# Mutating an antibody Fv against a helix-turn-helix protein

An arginine stands out from one helix of the target, a helix-turn-helix family protein from Desulfosporosinus sp. OT. Beside it, a methionine, a tryptophan and an alanine offer nonpolar surface, while several lysines add positive charge to the site. The binder is an antibody Fv. Nothing here is measured in an experiment: all structures and effects on binding are computed.

Target sequence: MEYISCGDEMNRIQEIMDKHGWKQKDLARMTRLDQGDISRYINEKVDISLRNAQKISKATGYPTDYIWPIK

Starting design: VH: EVQLVESGGGLVQPGGSLRLSCAASGFTSRHAEMHWVRQAPGKGLEWVASIILLSGITYYADSVKGRFTISADTSKNTAYLQMNSLRAEDTAVYYCARYEYGGFGGSLRIISYWGQGTLVTVSS VL: DIQMTQSPSSLSASVGDRVTITCRASQSIDDDLAWYQQKPGKAPKLLIYSASNLQSGVPSRFSGSRSGTDFTLTISSLQPEDFATYYCQQDYSVPWTFGQGTKVEIK

Predicted starting complex, target first:
Amino acid sequence: MEYISCGDEMNRIQEIMDKHGWKQKDLARMTRLDQGDISRYINEKVDISLRNAQKISKATGYPTDYIWPIK
Amino acid sequence: EVQLVESGGGLVQPGGSLRLSCAASGFTSRHAEMHWVRQAPGKGLEWVASIILLSGITYYADSVKGRFTISADTSKNTAYLQMNSLRAEDTAVYYCARYEYGGFGGSLRIISYWGQGTLVTVSS
Amino acid sequence: DIQMTQSPSSLSASVGDRVTITCRASQSIDDDLAWYQQKPGKAPKLLIYSASNLQSGVPSRFSGSRSGTDFTLTISSLQPEDFATYYCQQDYSVPWTFGQGTKVEIK
């Protein structure tokens, strides 16, 4: 049996952005990360390093285990 | 009531230093940026520097890189602009401005609140 | 750097006139443009954000529009309190640049 669960290959970056009305370029400015990379992290096209995850956590004010929940 | 109040402007000789302060009150959002924007006498607006309050990330105009430092003390709701190696071209009214993330319409890219400005004159 | 070219640099108009001010970006900036009003001795005041959205408390005679890299601020019926200098600003990328301003004067 297969089902989608919260945190399974998913992150809450887009959810956070929607809640606050942020665009990807806003997050790029807030973190000094490349906007193309932010798009890839949101869509899970590439793995995110711990360091870059911490930049997103610090800039958004959300803990890393909220943004990337552990199953 | 929200308010931004600049202070620290004055007359300074070329090569001197000055520190501007911007005291914020009445704001409840922690998702904000502080900006400094200057206006030389009779001229247009020029962005100088920005700080992202939560991350501490800073941005500078090329004309001030290496000479100016923006900072913030969130416990005092105050942003600062340390200006070193001042030149006559830095003479301007300096406005602080607050830019709040989010809200209705997703307006992160706008400066929503401005102080009344503080005059910096760099002259022999 | 993204250059913002405003036109005209100044204009004279009468109360009741329709006024248009344009701002052209040197490259695509999506909708990342704001319009500000500034009166002598005062700080700038936000009018329009994200190219076309009216800021709260700004009269509905102000409107903004975009066509490609050309942005327009329109005042549908000029009022005495609208005589001021108007600036556009892009915040698409650092450095955030302003147009040089458009002074609207009484005829």

Numbering is sequential along each chain, not by an antibody scheme. Binder residues carry VH or VL, and unmarked residues belong to the target.

In the starting model, the arginine, Arg29, forms a salt bridge with VH Glu33 and rests against VL Trp96. The second VH binding loop, CDR-H2, covers Met30 through Arg32 and Ala59. Each step mutates the template, meaning the best design so far, which is replaced only when a variant comes out ahead.

1. VH Ser55 hydrogen-bonds to the Met30 backbone and packs against Ala59. What does VH S55N do? Prediction: The variant comes out far behind. It has no reliable bound arrangement, so its contacts cannot be read. The longer amide may fit poorly among its present neighbours.

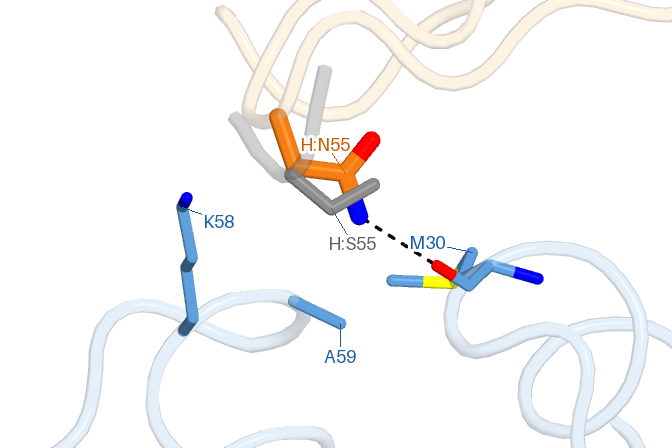
VH S55N near Met30, Lys58 and Ala59, with the old side chain gray, the new one orange and target residues blue. These views use one predicted model apiece and draw its polar contacts as dashes; a bond that most other predictions lack is treated as absent in the text.

2. VH Ser55 still holds Met30 and Ala59, while VH Gly102 grazes His20, Gly21 and Trp22. How does VH S55Q fare together with VH G102Y? Prediction: The pair is predicted to be very harmful, and the Fv cannot be placed with confidence. Both mutations add bulk where room may be scarce, but either could be responsible.

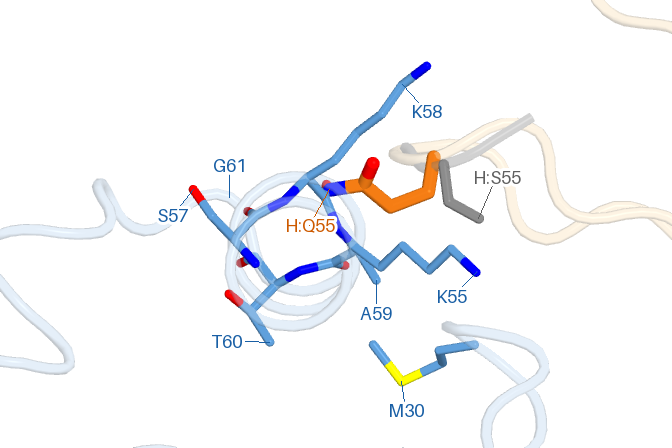
VH S55Q, overlaid on the template's pose, with Met30, Lys55, Ser57, Lys58, Ala59, Thr60 and Gly61.

3. Neither VH Gly105 nor VL Tyr92 keeps a consistent contact with the target. What follows from VH G105R with VL Y92D? Prediction: This variant comes out ahead and becomes the template. VL Asp92 forms a salt bridge with Lys25, and VH Arg109 no longer sits near that like charge. VH Arg105 finds no lasting partner. Better charge matching around Lys25 is a plausible reason, though the two mutations are not tested separately.

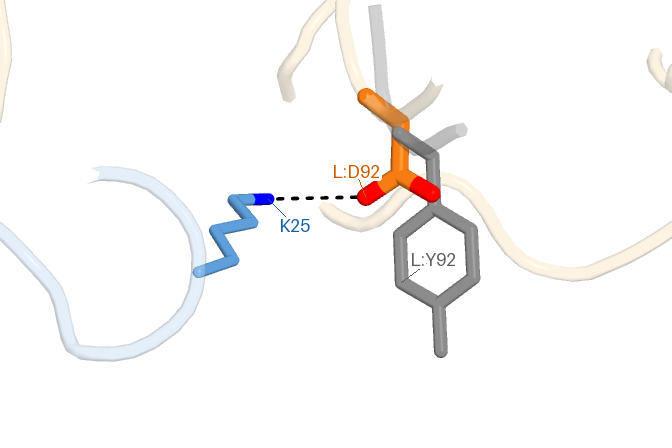
VL Y92D beside Lys25.

4. VH Ile52 lies against Met30. What happens when VH I52F puts a ring there? Prediction: The mutation is predicted to be harmful. VH Phe52 touches both Arg29 and Met30, but VH Glu33 stops packing against Arg29. In these surroundings, the ring may disturb how the arginine is held.

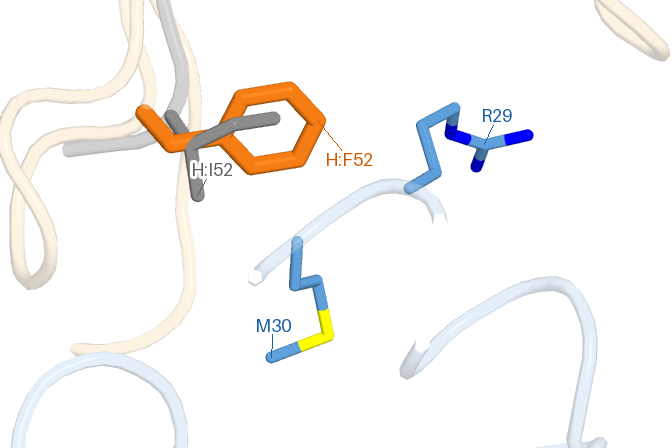
VH I52F with Arg29 and Met30.

5. VH Ile52 touches Met30, VH Ser55 meets the Met30 backbone and Ala59, and VH Tyr101 rests on Trp22 and Met30. What comes of combining VH I52F, VH S55N and VH Y101F? Prediction: The trio is predicted to be helpful, and all three are carried forward. VH Phe52 packs against Met30 and Ala59. VH Asn55 keeps the backbone hydrogen bond and reaches Lys58, while VH Phe101 lies against Asp26, Arg29 and Met30. VL Asp92 and VL Val94 gain packing with Lys25 and Arg29, respectively. Two of these mutations come out behind alone, so their effects appear to depend on their neighbours, perhaps because all three side chains share the space around Met30.

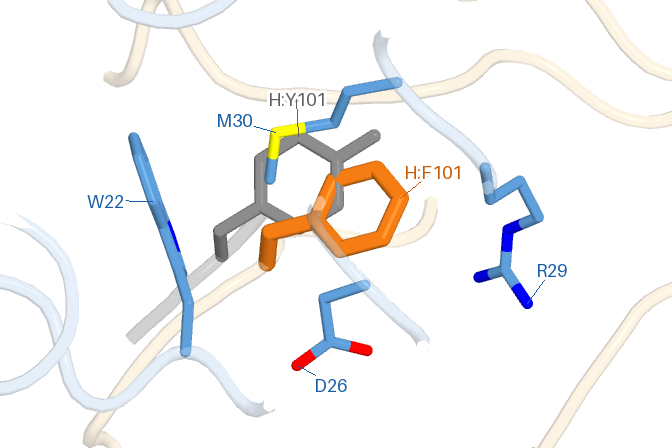
VH Y101F among Trp22, Asp26, Arg29 and Met30.

6. In this template, VL Trp96 has no stable hold on the target. How does VL W96F change matters? Prediction: It comes out ahead and joins the template. VL Phe96 packs against Arg29, suggesting that the smaller ring fits better beside the arginine. The gain comes despite losing the VL Asp92 and VL Val94 packing and a salt bridge from VL Asp30 to Lys23.

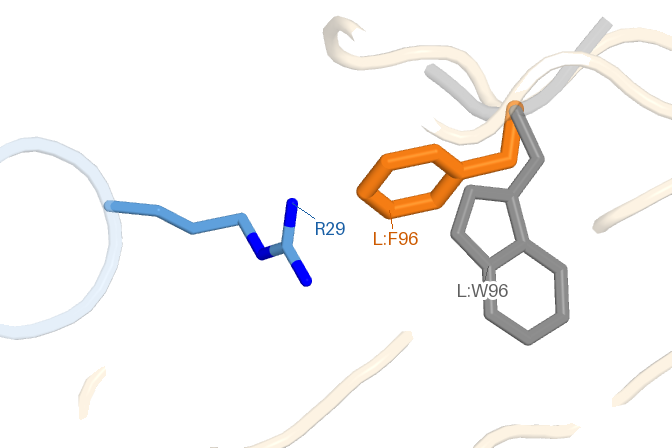
VL W96F next to Arg29.

7. VH Leu108 makes no persistent target contact. What is the effect of VH L108H? Prediction: Histidine is predicted to be helpful and is kept. It packs against Lys23 and Asp26 and hydrogen-bonds to Asp26, which a leucine side chain cannot do. VH Arg105 now engages Asp18 through packing, a salt bridge and a hydrogen bond between backbones. The histidine may anchor their shared loop, CDR-H3, within reach of Asp18.

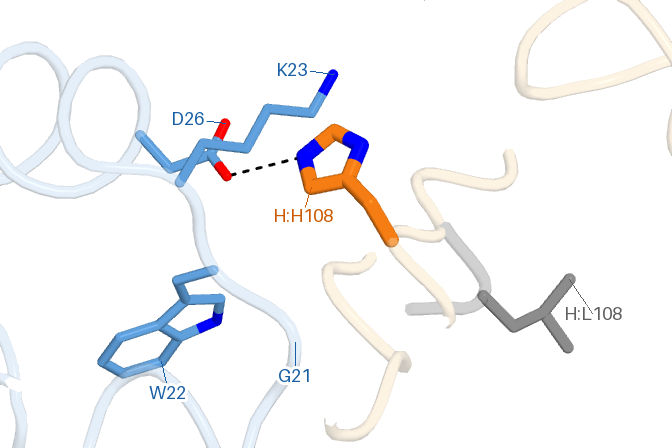
VH L108H with Gly21, Trp22, Lys23 and Asp26.

8. VH Phe101 now touches Trp22, Asp26, Arg29 and Met30, and VH Arg105 holds Asp18. What if VH F101Y and VH R105G restore the starting residues? Prediction: The double reversal comes out behind. VH Tyr101 hydrogen-bonds to Arg29 but packs only against Trp22 and Met30, and VH Gly105 merely brushes Asp18. A backbone hydrogen bond from VL Asp91 to Arg29 also disappears. Losing the Asp18 salt bridge may matter, but so may the ring's altered seating.

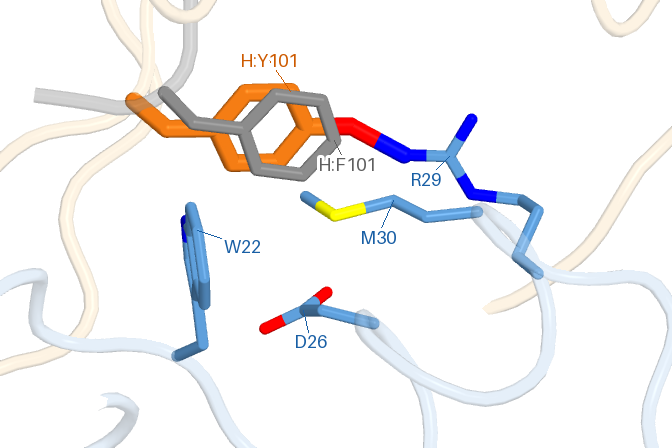
VH F101Y among Trp22, Asp26, Arg29 and Met30.

9. VH Arg30 only skims Gly61. What does reversing its charge with VH R30E do? Prediction: The change is predicted to be harmful. VH Glu30 finds no regular partner, and the backbone hydrogen bonds from VH Arg105 to Asp18 and VL Asp91 to Arg29 are lost. Local contacts explain little, so the effect may be indirect.

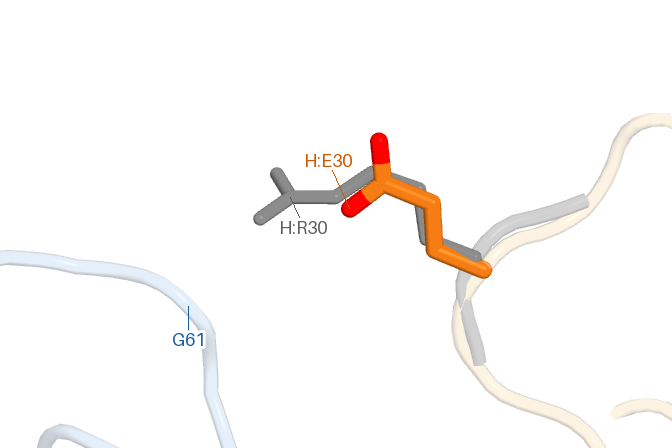
VH R30E near Gly61.

10. VH Gly102 has no lasting target contact in the current template. How does VH G102N fare? Prediction: It comes out far behind. VH Asn102 just grazes His20, and VL Asp91 loses its bond to Arg29. These changes hardly account for so large a drop. The loop may need a backbone shape that glycine adopts more easily than other residues.

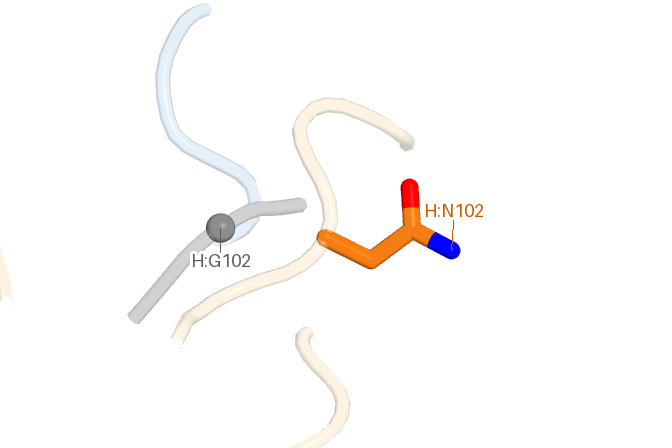
VH G102N, with no target residue near enough to be drawn.

11. VH Arg30 lies at the fringe by Gly61, while VH Phe52 covers Met30 and Ala59. What results from VH R30Y plus VH F52Q? Prediction: Together they are predicted to be very harmful, leaving no trustworthy model of the complex. A polar amide is probably a poor substitute for a ring on this nonpolar patch, although the tyrosine may contribute too.

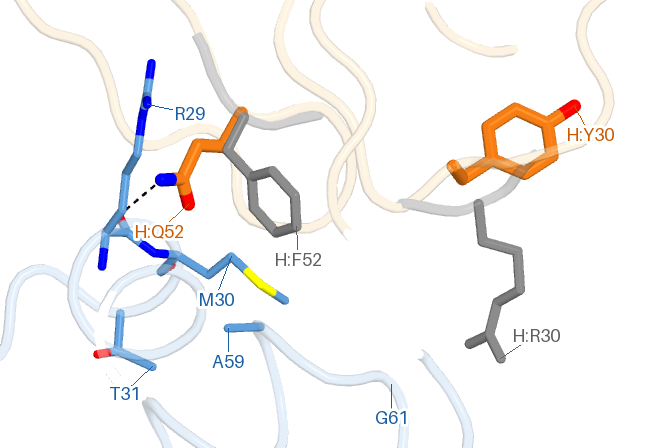
VH F52Q and VH R30Y with Arg29, Met30, Thr31, Ala59 and Gly61.

12. VH His31 leans on Trp22 and hydrogen-bonds to the Thr60 backbone. Where does VH H31G leave the design? Prediction: It falls far behind the template. Glycine keeps neither contact, and the backbone bonds to Asp18 from VH Arg105 and to Arg29 from VL Asp91 vanish, as does VH His108 packing against Asp26. By spanning two parts of the target, VH His31 probably steadies the wider interface.

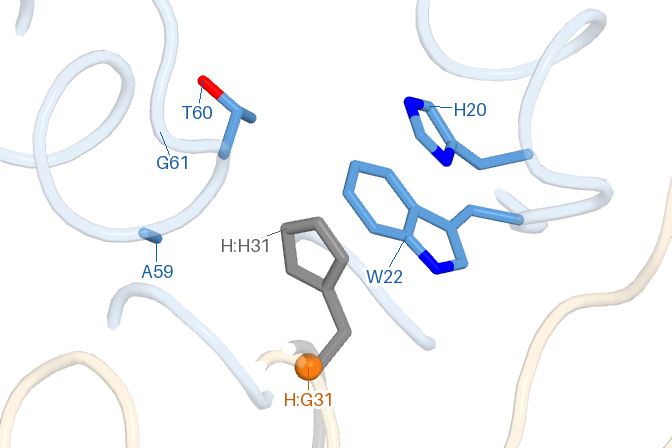
VH H31G with His20, Trp22, Ala59, Thr60 and Gly61.

13. VH Ser107 does not consistently touch the target. What does VH S107G bring? Prediction: This mutation is predicted to be harmful. VH Gly107 comes lightly against Gly21, while VH Arg105 loses its hold on Asp18. Added flexibility may let the loop stray from the shape that presents the arginine.

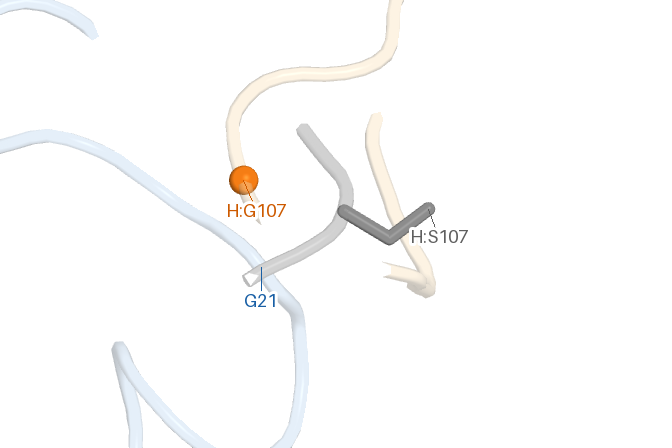
VH S107G beside Gly21.

14. VH His35 makes only glancing contact with Arg29. What happens with VH H35Y? Prediction: Tyrosine comes out far behind. It makes no steady contact itself, but VH Phe52 shifts from Ala59 to Arg29, VH Ile57 leaves Thr31, and the contacts at Asp18 rearrange. This position usually faces the junction of VH and VL, so a larger ring may displace the loops above it.

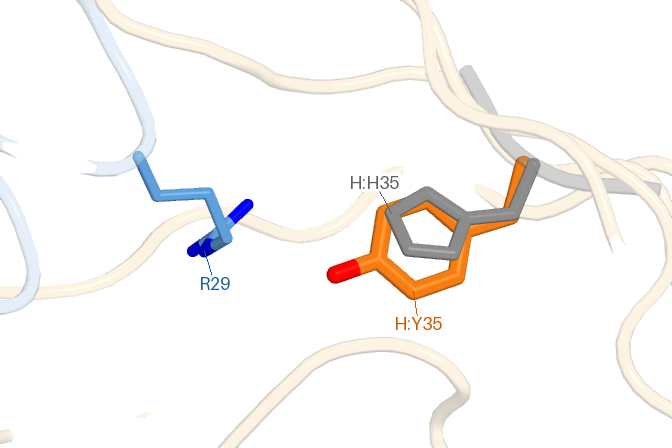
VH H35Y near Arg29.

15. VH Leu54 skirts Lys58, Ala59 and Gly61, VH Phe101 packs against Trp22, Asp26, Arg29 and Met30, and VL Ile29 scarcely reaches Lys25. How do VH L54V, VH F101L and VL I29T fare together? Prediction: The set is predicted to be harmful. VH Val54 gains packing against Ala59 and VL Thr29 stays marginal, but VH Leu101 retains only Met30. The salt bridge from VH Arg105 to Asp18 also breaks. Losing the broad aromatic face is a likely cause, though this step does not isolate it.

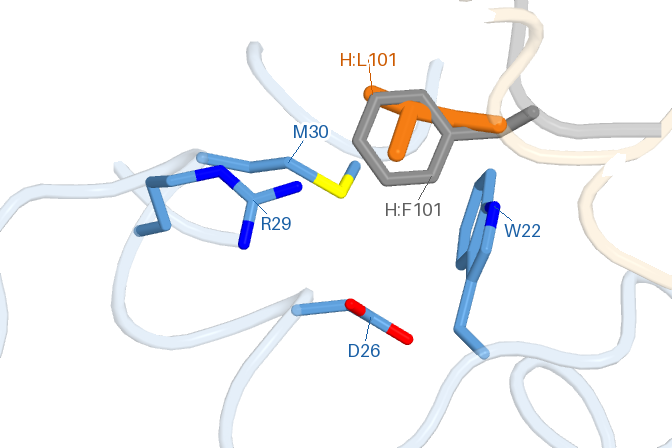
VH F101L among Trp22, Asp26, Arg29 and Met30.

16. VH Phe104 lightly brushes Asp18 through Gly21, and VL Phe96 rests on Arg29. What is the outcome of VH F104G with VL F96W? Prediction: The variant comes out behind. VH Gly104 remains peripheral, VL Trp96 hardly meets Arg29, and VH Arg105 lets go of Asp18. The result agrees with the preference for phenylalanine in step 6, and a looser CDR-H3 may add to the cost.

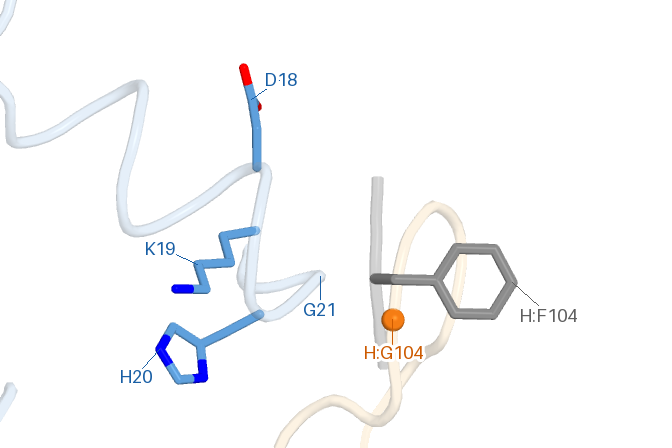
VH F104G with Asp18, Lys19, His20 and Gly21.

17. VH Arg30 grazes Gly61, while VH His108 packs against Lys23 and Asp26 and hydrogen-bonds to the latter. What do VH R30Y and VH H108N do together? Prediction: They are predicted to be very harmful. Neither new residue keeps a target contact, and VH Arg105 again releases Asp18. This mirrors step 7 and points to the histidine, but VH R30Y is never tried alone and may share the blame.

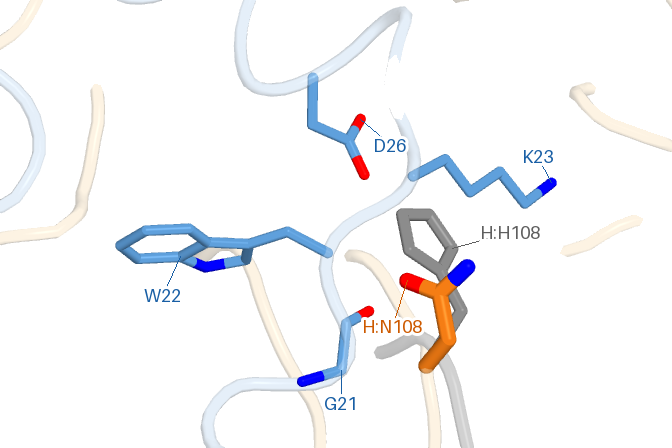
VH H108N with Gly21, Trp22, Lys23 and Asp26.

The best design is the template reached in step 7, which comes out far ahead of the start in the prediction and has a confidently modelled interface. It carries VH I52F, S55N, Y101F, G105R and L108H, together with VL Y92D and W96F.

Final design: VH: EVQLVESGGGLVQPGGSLRLSCAASGFTSRHAEMHWVRQAPGKGLEWVASIFLLNGITYYADSVKGRFTISADTSKNTAYLQMNSLRAEDTAVYYCARYEFGGFRGSHRIISYWGQGTLVTVSS VL: DIQMTQSPSSLSASVGDRVTITCRASQSIDDDLAWYQQKPGKAPKLLIYSASNLQSGVPSRFSGSRSGTDFTLTISSLQPEDFATYYCQQDDSVPFTFGQGTKVEIK

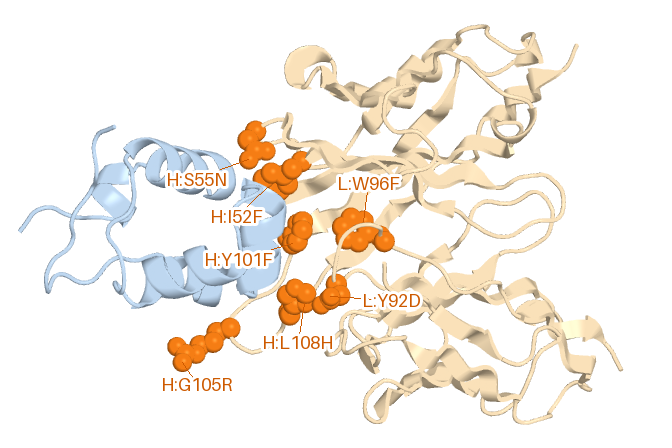
The whole final complex, with the target pale blue, the binder pale orange and side chains that differ from the start as orange spheres.

At the centre of this site, the predictions favor aromatic packing: VH Phe52 on Met30 and Ala59, VH Phe101 across Trp22, Asp26, Arg29 and Met30, and VL Phe96 against Arg29, whose charge VH Glu33 answers. VH Phe52 and the hydrogen-bonding VH Asn55 come out ahead only as a set with VH Phe101. Alongside them, VH Ile57, VH Thr58 and VH Tyr59 supply packing and hydrogen bonds along the stretch from Arg29 to Arg32.

Around that centre, they favor rings that both pack and hydrogen-bond, with VH His31 at Trp22 and Thr60, and VH His108 at Lys23 and Asp26. Opposite charges complete the modelled interface. VL Asp30, VL Asp32 and VL Asp92 face the patch formed by Lys23 and Lys25, and VH Arg105 pairs with Asp18.

The predictions argue against removing the side chain at VH 31 or VH 107, enlarging VH Gly102 or VH His35, and making VH 30 acidic. Combinations that give up the ring at VH 52, VH 101 or VH 108 also fall behind. Several sensitive positions hardly touch the target, so a lack of contact does not make a residue free to change.